Nanobody replacements against a carrier domain-containing protein from Methanosarcinaceae

Target sequence: MEQVRDNILDYLKENSFMEREAVLGDNDSLTQNGIMDSIGLLELIDYICETYSIEIPEEMLTPENFDSLEGITTLINRLAK

Starting nanobody, numbered sequentially rather than by an antibody scheme: QVQLQESGGGLVQAGGSLRLSCAASGSPGISARSGWYRQAPGKQRELLASISFVGRTNYADSVKDRFTISRDNAKNTVYLQINSLKPEDTAVYYCNSLILDETFEFERYWGQGTQVTVSS

A model of the two together, with the target as the first chain:
């Protein structure tokens, strides 16, 4: 859902994870582009769980799920239902 | 090797309080989520409280008015303040932590437990 993607992008910008002028594609690596580190990931996970009232199963806590807007959006849409 | 060590248990009279501590050592990672559990003899282990890295807490209904979880990230330590203790709170109390390492991998660790005994 585009609303989820836009919420996550806004979160990244509002919390200074992104440079203001950076362009982020849906499949761009958050870690390789310097947008996300371990502390930032933990903060993002907490934001997601609170915002969407979900619990993320331990087996879904993987780099593949959290390293791009597409991965994060897909995970939230699967769990929020 | 990550190790979790509980402390602060003991014998206390009903109505009393204890502060339990869970210190993490040997870890290159950070605690993503930590929780306190207890197990009374003949009972299943139950979740009492959990806390996220940023301090968001959740409590079991049975204890939410009496127990408070907190954390000190600089010391890699999680606390459980347990107030207004009743004999039915007698149990071994365990902490656990979900640790995120530098390769972005998560792993869950448990402590050995600390005994809390509440006398009537």
């Amino acid at each position: 859902m585009e609303q989820v993607r836009d919420n996550i992008l806004d979160y990244l910008k509002e919390n200074s994870f992104m440079e203001r002028e950076a362009v982020l594609g849906d499949n761009d690596s958050l870690t390789q582009n310097g947008i996300m580190d371990s502390i930032g990931l933990l903060e993002l996970i907490d934001y997601i769980c609170e915002t969407y009232s979900i619990e993320i199963p331990e087996e879904m806590l993987t780099p593949e799920n959290f390293d791009s807007l597409e991965g994060i959006t897909t995970l939230i849409n699967r769990l929020a239902k | 090797q990550v190790q979790l060590q509980e402390s602060g248990g003991g014998l206390v009279q009903a109505g009393g309080s204890l502060r339990l501590s869970c210190a993490a050592s040997g870890s290159p990672g950070i605690s993503a989520r930590s929780g306190w559990y207890r197990q009374a003899p003949g009972k299943q282990r139950e979740l009492l409280a959990s806390i996220s890295f940023v301090g968001r807490t959740n409590y079991a209904d049975s204890v939410k008015d009496r127990f408070t979880i907190s954390r000190d990230n600089a010391k890699n330590t999680v606390y459980l303040q347990i107030n207004s203790l009743k004999p039915e709170d007698t149990a071994v109390y365990y902490c656990n932590s979900l640790i995120l390492d530098e390769t972005f991998e998560f792993e869950r660790y448990w402590g050995q437990g600390t005994q809390v005994t509440v006398s009537s």

All structures and binding effects described here are computed, and none has been measured.

Trial 1. Q: How does the starting binder fare with Arg33Asn in CDR1 and Asp101Glu in CDR3? A: The pair is predicted to be tolerated, and the starting design remains the incumbent. Arg33 only grazes target Glu55 and Ile56, and asparagine makes no lasting contact. Either acid at position 101 just brushes target Ser38. Neither position holds much to begin with, which may explain the indifference.

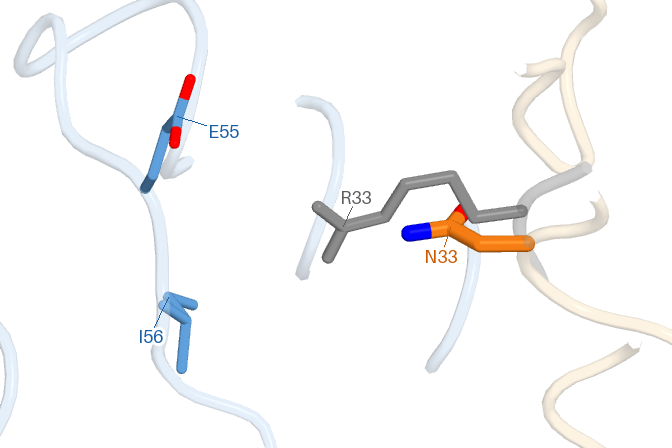
Arg33Asn near target Glu55 and Ile56, with the old side chain gray, the new one orange and target residues blue, as in all close-ups. Each close-up shows one of several predicted models, with close polar atoms joined by dashes; the text follows the consensus of the predictions, so the two can differ.

Trial 2. Q: What follows from Phe106His in CDR3? A: A predicted loss, so the incumbent stays. Phe106 lies against target Leu42 and Leu61, whereas the histidine variant cannot be placed on the target with confidence. A smaller, polar ring is probably a poor partner for these leucines, though there is no reliable structure to confirm it.

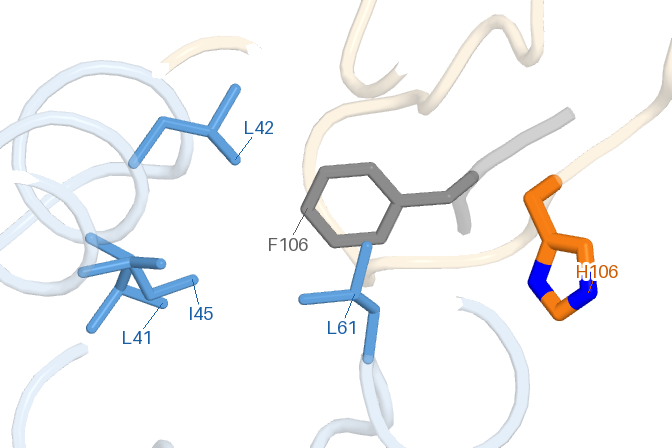
Phe106His with target Leu41, Leu42, Ile45 and Leu61.

Trial 3. Q: What is the effect of Arg56Asn in CDR2? A: Predicted binding is about the same, and the replacement is not kept. Arg56 rests against target Asp46 and Glu50 and forms a salt bridge with Asp46. Asparagine barely reaches Glu50, while the backbone of binder Val54 gains a hydrogen bond to Asp46. That bond may compensate, or the salt bridge may be worth little.

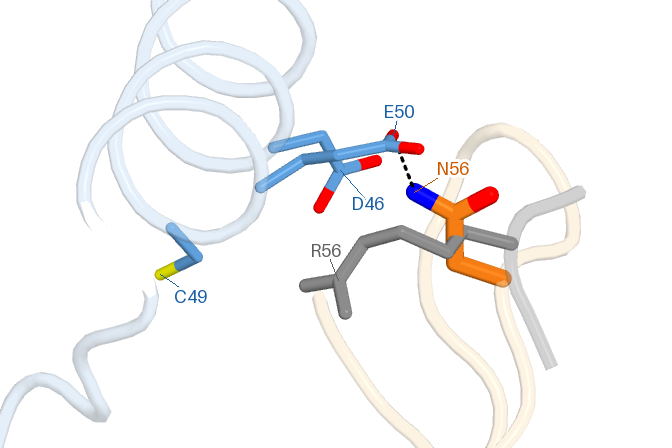
Arg56Asn with target Asp46, Cys49 and Glu50.

Trial 4. Q: How do Phe53Leu in CDR2 and Leu100Tyr in CDR3 fare together? A: They are predicted to weaken binding and are dropped. In the incumbent, Phe53 covers target Ile39, Leu42 and Glu43, and Leu100 meets target Ser38, Leu41 and Leu42. The variant has no dependable pose. Shrinking one side chain and enlarging the other could spoil the fit around Leu42, but the blame cannot be assigned to either.

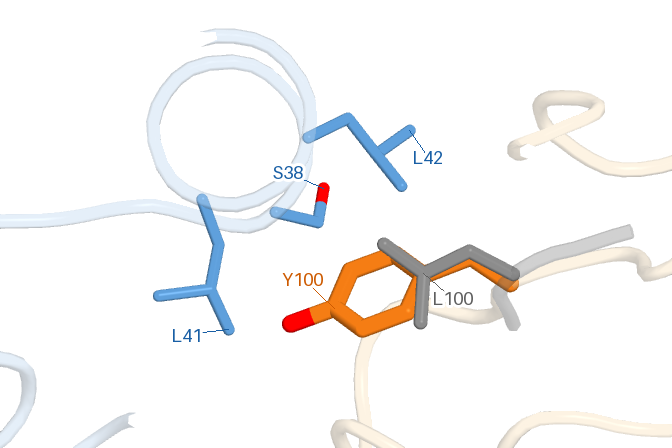
Leu100Tyr with target Ser38, Leu41 and Leu42.

Trial 5. Q: What does Ser52His do in CDR2? A: It is predicted to be tolerated, leaving the incumbent in place. Serine's hydrogen bond to target Asp46 disappears, and histidine only skims target Glu55. Elsewhere, binder Phe106 gains contact with target Leu41. This hydrogen bond appears dispensable.

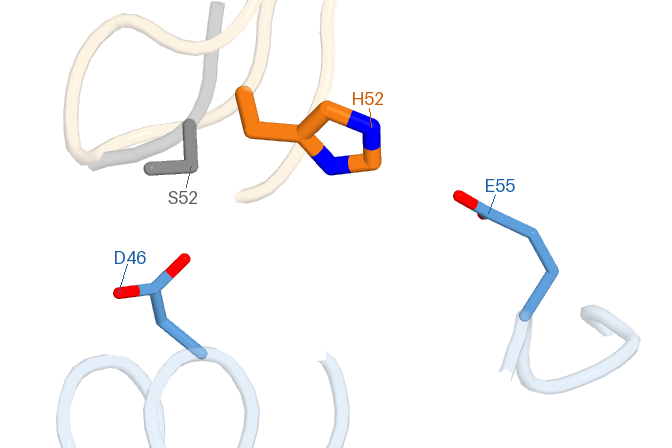
Ser52His with target Asp46 and Glu55.

Trial 6. Q: What comes of Arg108Ser in CDR3? A: It is predicted to strengthen binding, and the variant becomes the incumbent. Arginine's salt bridge with target Glu58 gives way to a hydrogen bond from serine. The contacts alone do not explain the gain. One possibility is that immobilizing and desolvating a long, charged side chain costs more than its salt bridge returns.

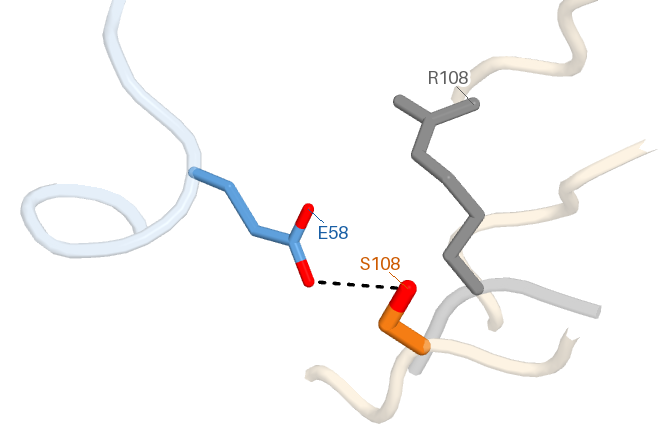
Arg108Ser with target Glu58.

Trial 7. Q: With Ser108 in place, how does Leu98Phe in CDR3 fare? A: The replacement is predicted to be damaging and is discarded. Leucine lies against target Glu58, and phenylalanine also reaches target Leu61. However, binder Ser108 loses its hydrogen bond to Glu58, and binder Arg56 loses a salt bridge that it makes with target Glu55 in the incumbent. The ring may fit only by disturbing the surrounding interface.

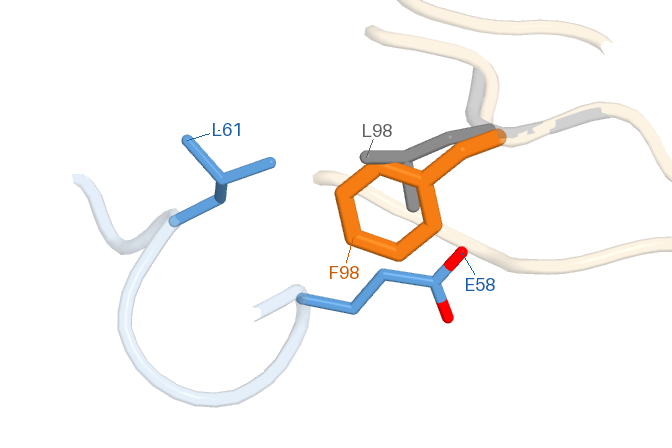
Leu98Phe with target Glu58 and Leu61.

Trial 8. Q: What happens with Val54Arg in CDR2? A: No real change is predicted, and valine stays. Both residues touch target Asp46 and hydrogen-bond to it through the backbone. Arginine adds a salt bridge with target Glu43, and binder Asn58 comes against target Glu55. Water competes well for surface charges, which may be why the new pairing brings no evident benefit.

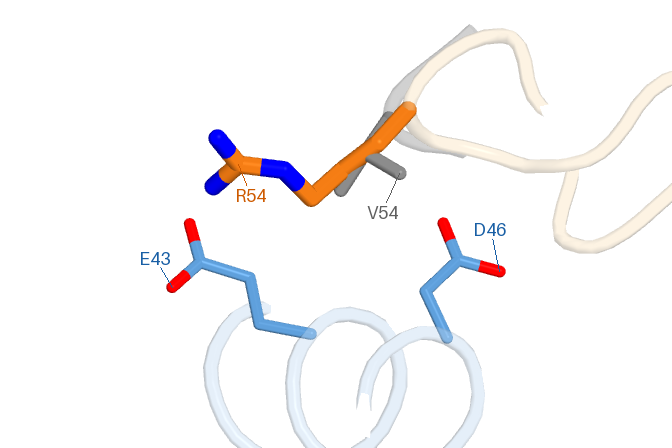
Val54Arg with target Glu43 and Asp46.

Trial 9. Q: What does Leu100Phe do in CDR3? A: It brings a predicted loss, so leucine is retained. Phenylalanine meets the same target residues, Ser38, Leu41 and Leu42, but binder Ala32 loses contact with Leu42. Since both side chains are hydrophobic, shape is the likelier problem: a broad, rigid ring may sit less well here than a branched chain.

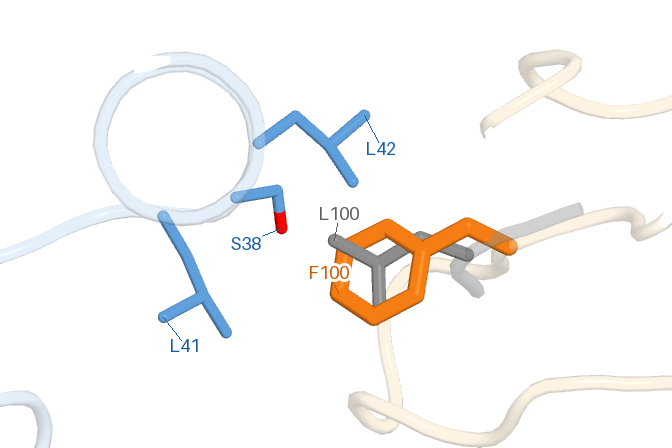
Leu100Phe with target Ser38, Leu41 and Leu42.

Trial 10. Q: How does the binder respond to Val54Ala? A: The replacement is predicted to be tolerated, and the incumbent is unchanged. Alanine preserves both the contact with target Asp46 and the backbone hydrogen bond to it. With valine, arginine and alanine performing alike, the backbone probably matters more here than the side chain.

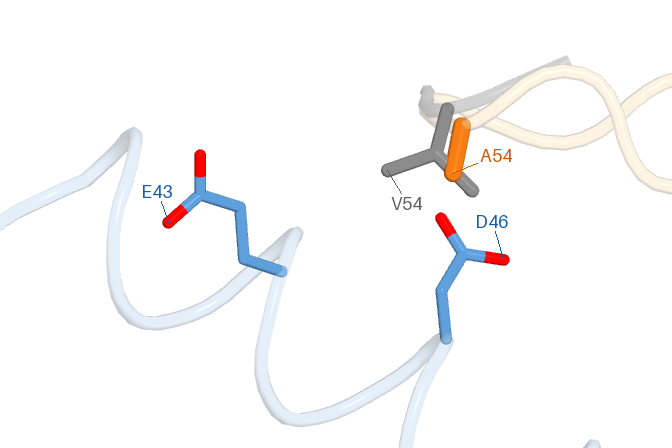
Val54Ala with target Glu43 and Asp46.

Trial 11. Q: What results from Ile30Leu in CDR1 together with Asp101Tyr in CDR3? A: The pair is predicted to be advantageous, and both replacements enter the incumbent. Leu30 keeps isoleucine's contacts with target Ile39 and Leu42 and also reaches target Ser38, which binder Phe104 no longer touches. Tyr101, like the aspartate, only brushes Ser38. Leucine may fit this helical surface better, or removing a negative charge may help against an acidic target, but the trial cannot separate these effects.

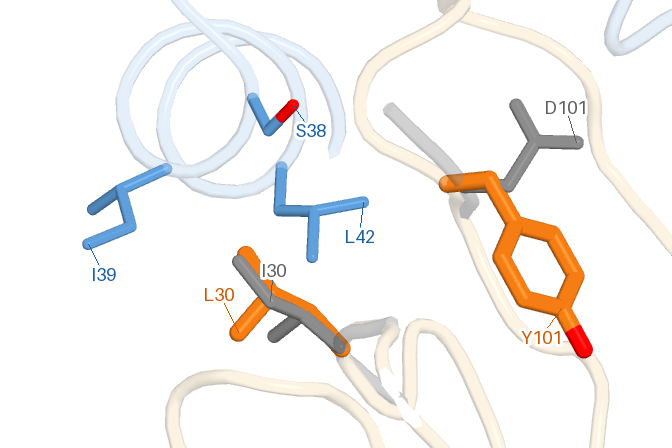
Ile30Leu and Asp101Tyr with target Ser38, Ile39 and Leu42.

Trial 12. Q: What is the effect of Thr103Ile in CDR3? A: A predicted gain makes this the new incumbent. Threonine has no persistent target contact, whereas isoleucine settles against target Thr31, Asp37 and Ser38, with a backbone hydrogen bond to Ser38. Binder Phe104 gains contacts with target Thr62, Pro63 and Phe66. In exchange, binder Arg56 and Asn58 lose their polar bonds to target Glu55, and binder Leu100 leaves target Leu41. The nonpolar side chain seems to reseat the loop, and the added packing plausibly outweighs these losses.

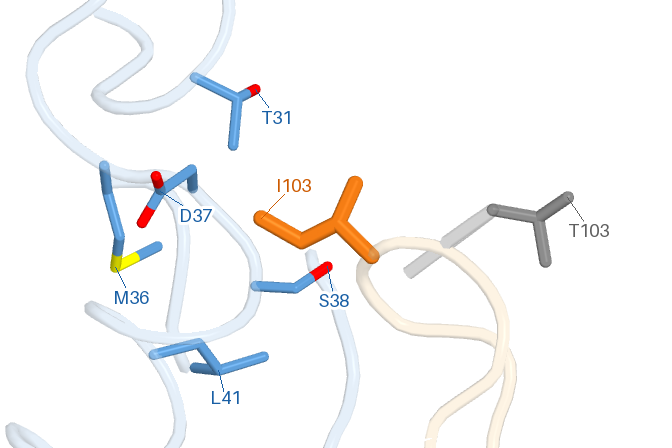
Thr103Ile with target Thr31, Met36, Asp37, Ser38 and Leu41, the old binder laid onto the new pose.

Trial 13. Q: What does Leu100His do to this incumbent? A: It is predicted to weaken binding and is set aside. Leucine touches target Ser38 and Leu42. Histidine adds target Leu41, but binder Leu30 loses contact with Ser38. As with phenylalanine, the ring's shape may be at fault, and burying polar atoms against leucines could be a further cost.

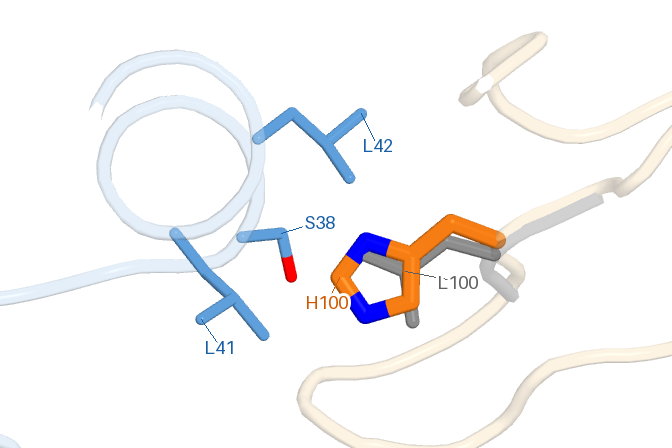
Leu100His with target Ser38, Leu41 and Leu42.

Trial 14. Q: How does Val54Arg fare when paired with Asn58Asp, also in CDR2? A: Predicted binding is essentially level, so neither is carried forward. Valine here simply rests on target Asp46. Arginine adds a backbone hydrogen bond to it and a salt bridge with target Glu43, but binder Arg56 loses its salt bridge with Asp46. Asn58 barely meets target Glu55, and aspartate has no stable contact. The polar gains and losses may roughly cancel.

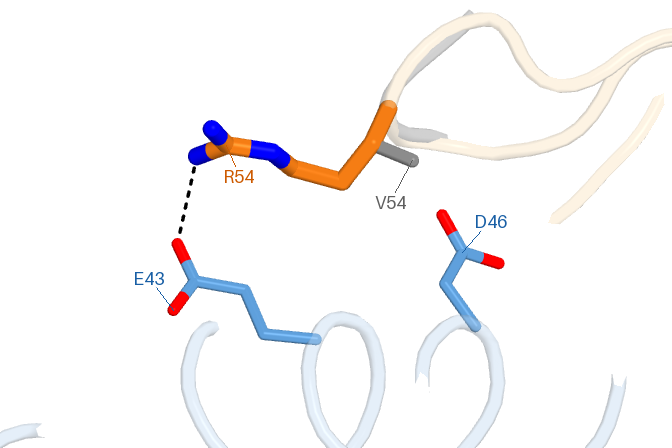
Val54Arg with target Glu43 and Asp46.

Trial 15. Q: What follows from Leu98His in CDR3? A: The predicted loss is large, and Leu98 stays. Histidine keeps leucine's contact with target Glu58 and adds a hydrogen bond to it. However, binder Arg33 loses a hydrogen bond to the backbone of target Ile56, binder Phe106 leaves target Leu41, and binder Ile103 trades target Thr31 for Met36 and Leu41. Both rings tried at position 98 disturb other contacts, suggesting that leucine's shape helps seat the interface. Histidine's polarity may account for its greater penalty.

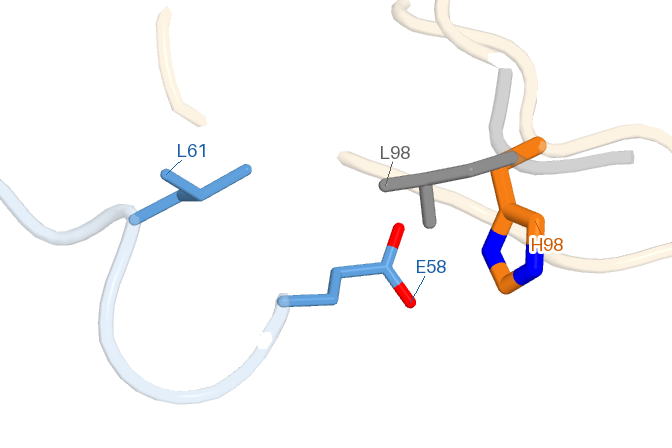
Leu98His with target Glu58 and Leu61.

Trial 16. Q: What comes of Phe104Ile in CDR3? A: It is predicted to be severely damaging and is not kept. Both side chains touch target Leu41, Thr62, Pro63, Phe66 and Asp67. Yet binder Ile103 loses its packing and backbone hydrogen bond with target Ser38, while binder Arg56 exchanges contact with target Glu50 for a salt bridge with Glu55. Isoleucine probably fills this site less completely than an aromatic ring, letting the adjoining loop slip.

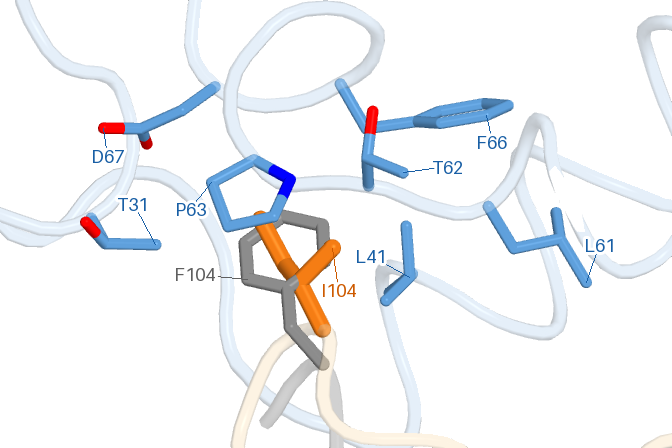
Phe104Ile with target Thr31, Leu41, Leu61, Thr62, Pro63, Phe66 and Asp67.

The best design overall is the incumbent from trial 12, carrying Ile30Leu, Asp101Tyr, Thr103Ile and Arg108Ser. It is predicted to bind far better than the starting nanobody, and its interface is modelled with confidence.

Final sequence: QVQLQESGGGLVQAGGSLRLSCAASGSPGLSARSGWYRQAPGKQRELLASISFVGRTNYADSVKDRFTISRDNAKNTVYLQINSLKPEDTAVYYCNSLILYEIFEFESYWGQGTQVTVSS

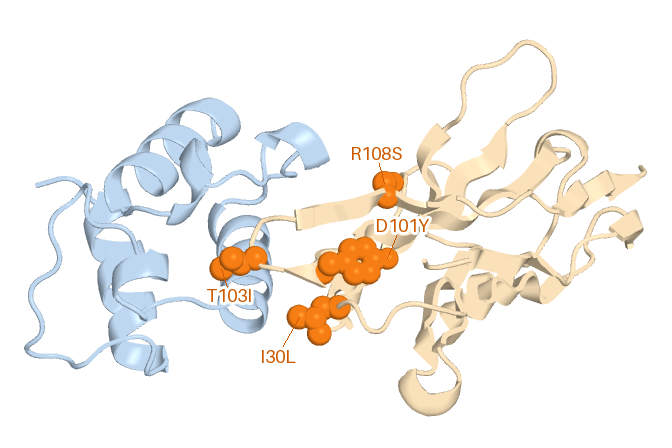
The whole final complex, with the target pale blue, the binder pale orange and the side chains that differ from the start as orange spheres.

The predictions favor a binder that covers the target's helical Ile39, Leu41 and Leu42 and the nearby Leu61, Pro63 and Phe66 with well-fitted nonpolar side chains. CDR3 carries much of this interface. The favored residues are phenylalanine at binder positions 104 and 106, leucine at 98 and 100, and isoleucine at 103, whose backbone bonds to target Ser38. Binder Leu30, Ala32 and Phe53 complete the cover around target Leu42, although none was tested alone and Leu30 was favored only in company with Tyr101.

The target's acidic residues seem less demanding. Binder positions 52, 54 and 56 accept quite different side chains, an added salt bridge to target Glu43 brings no predicted gain, and a small polar serine is favored over arginine at binder position 108. The predictions argue against rings at binder positions 98 and 100, a polar ring at 106, and exchanging the aromatic ring at 104 for a smaller aliphatic chain, even where the new side chain touches the same target residues or more.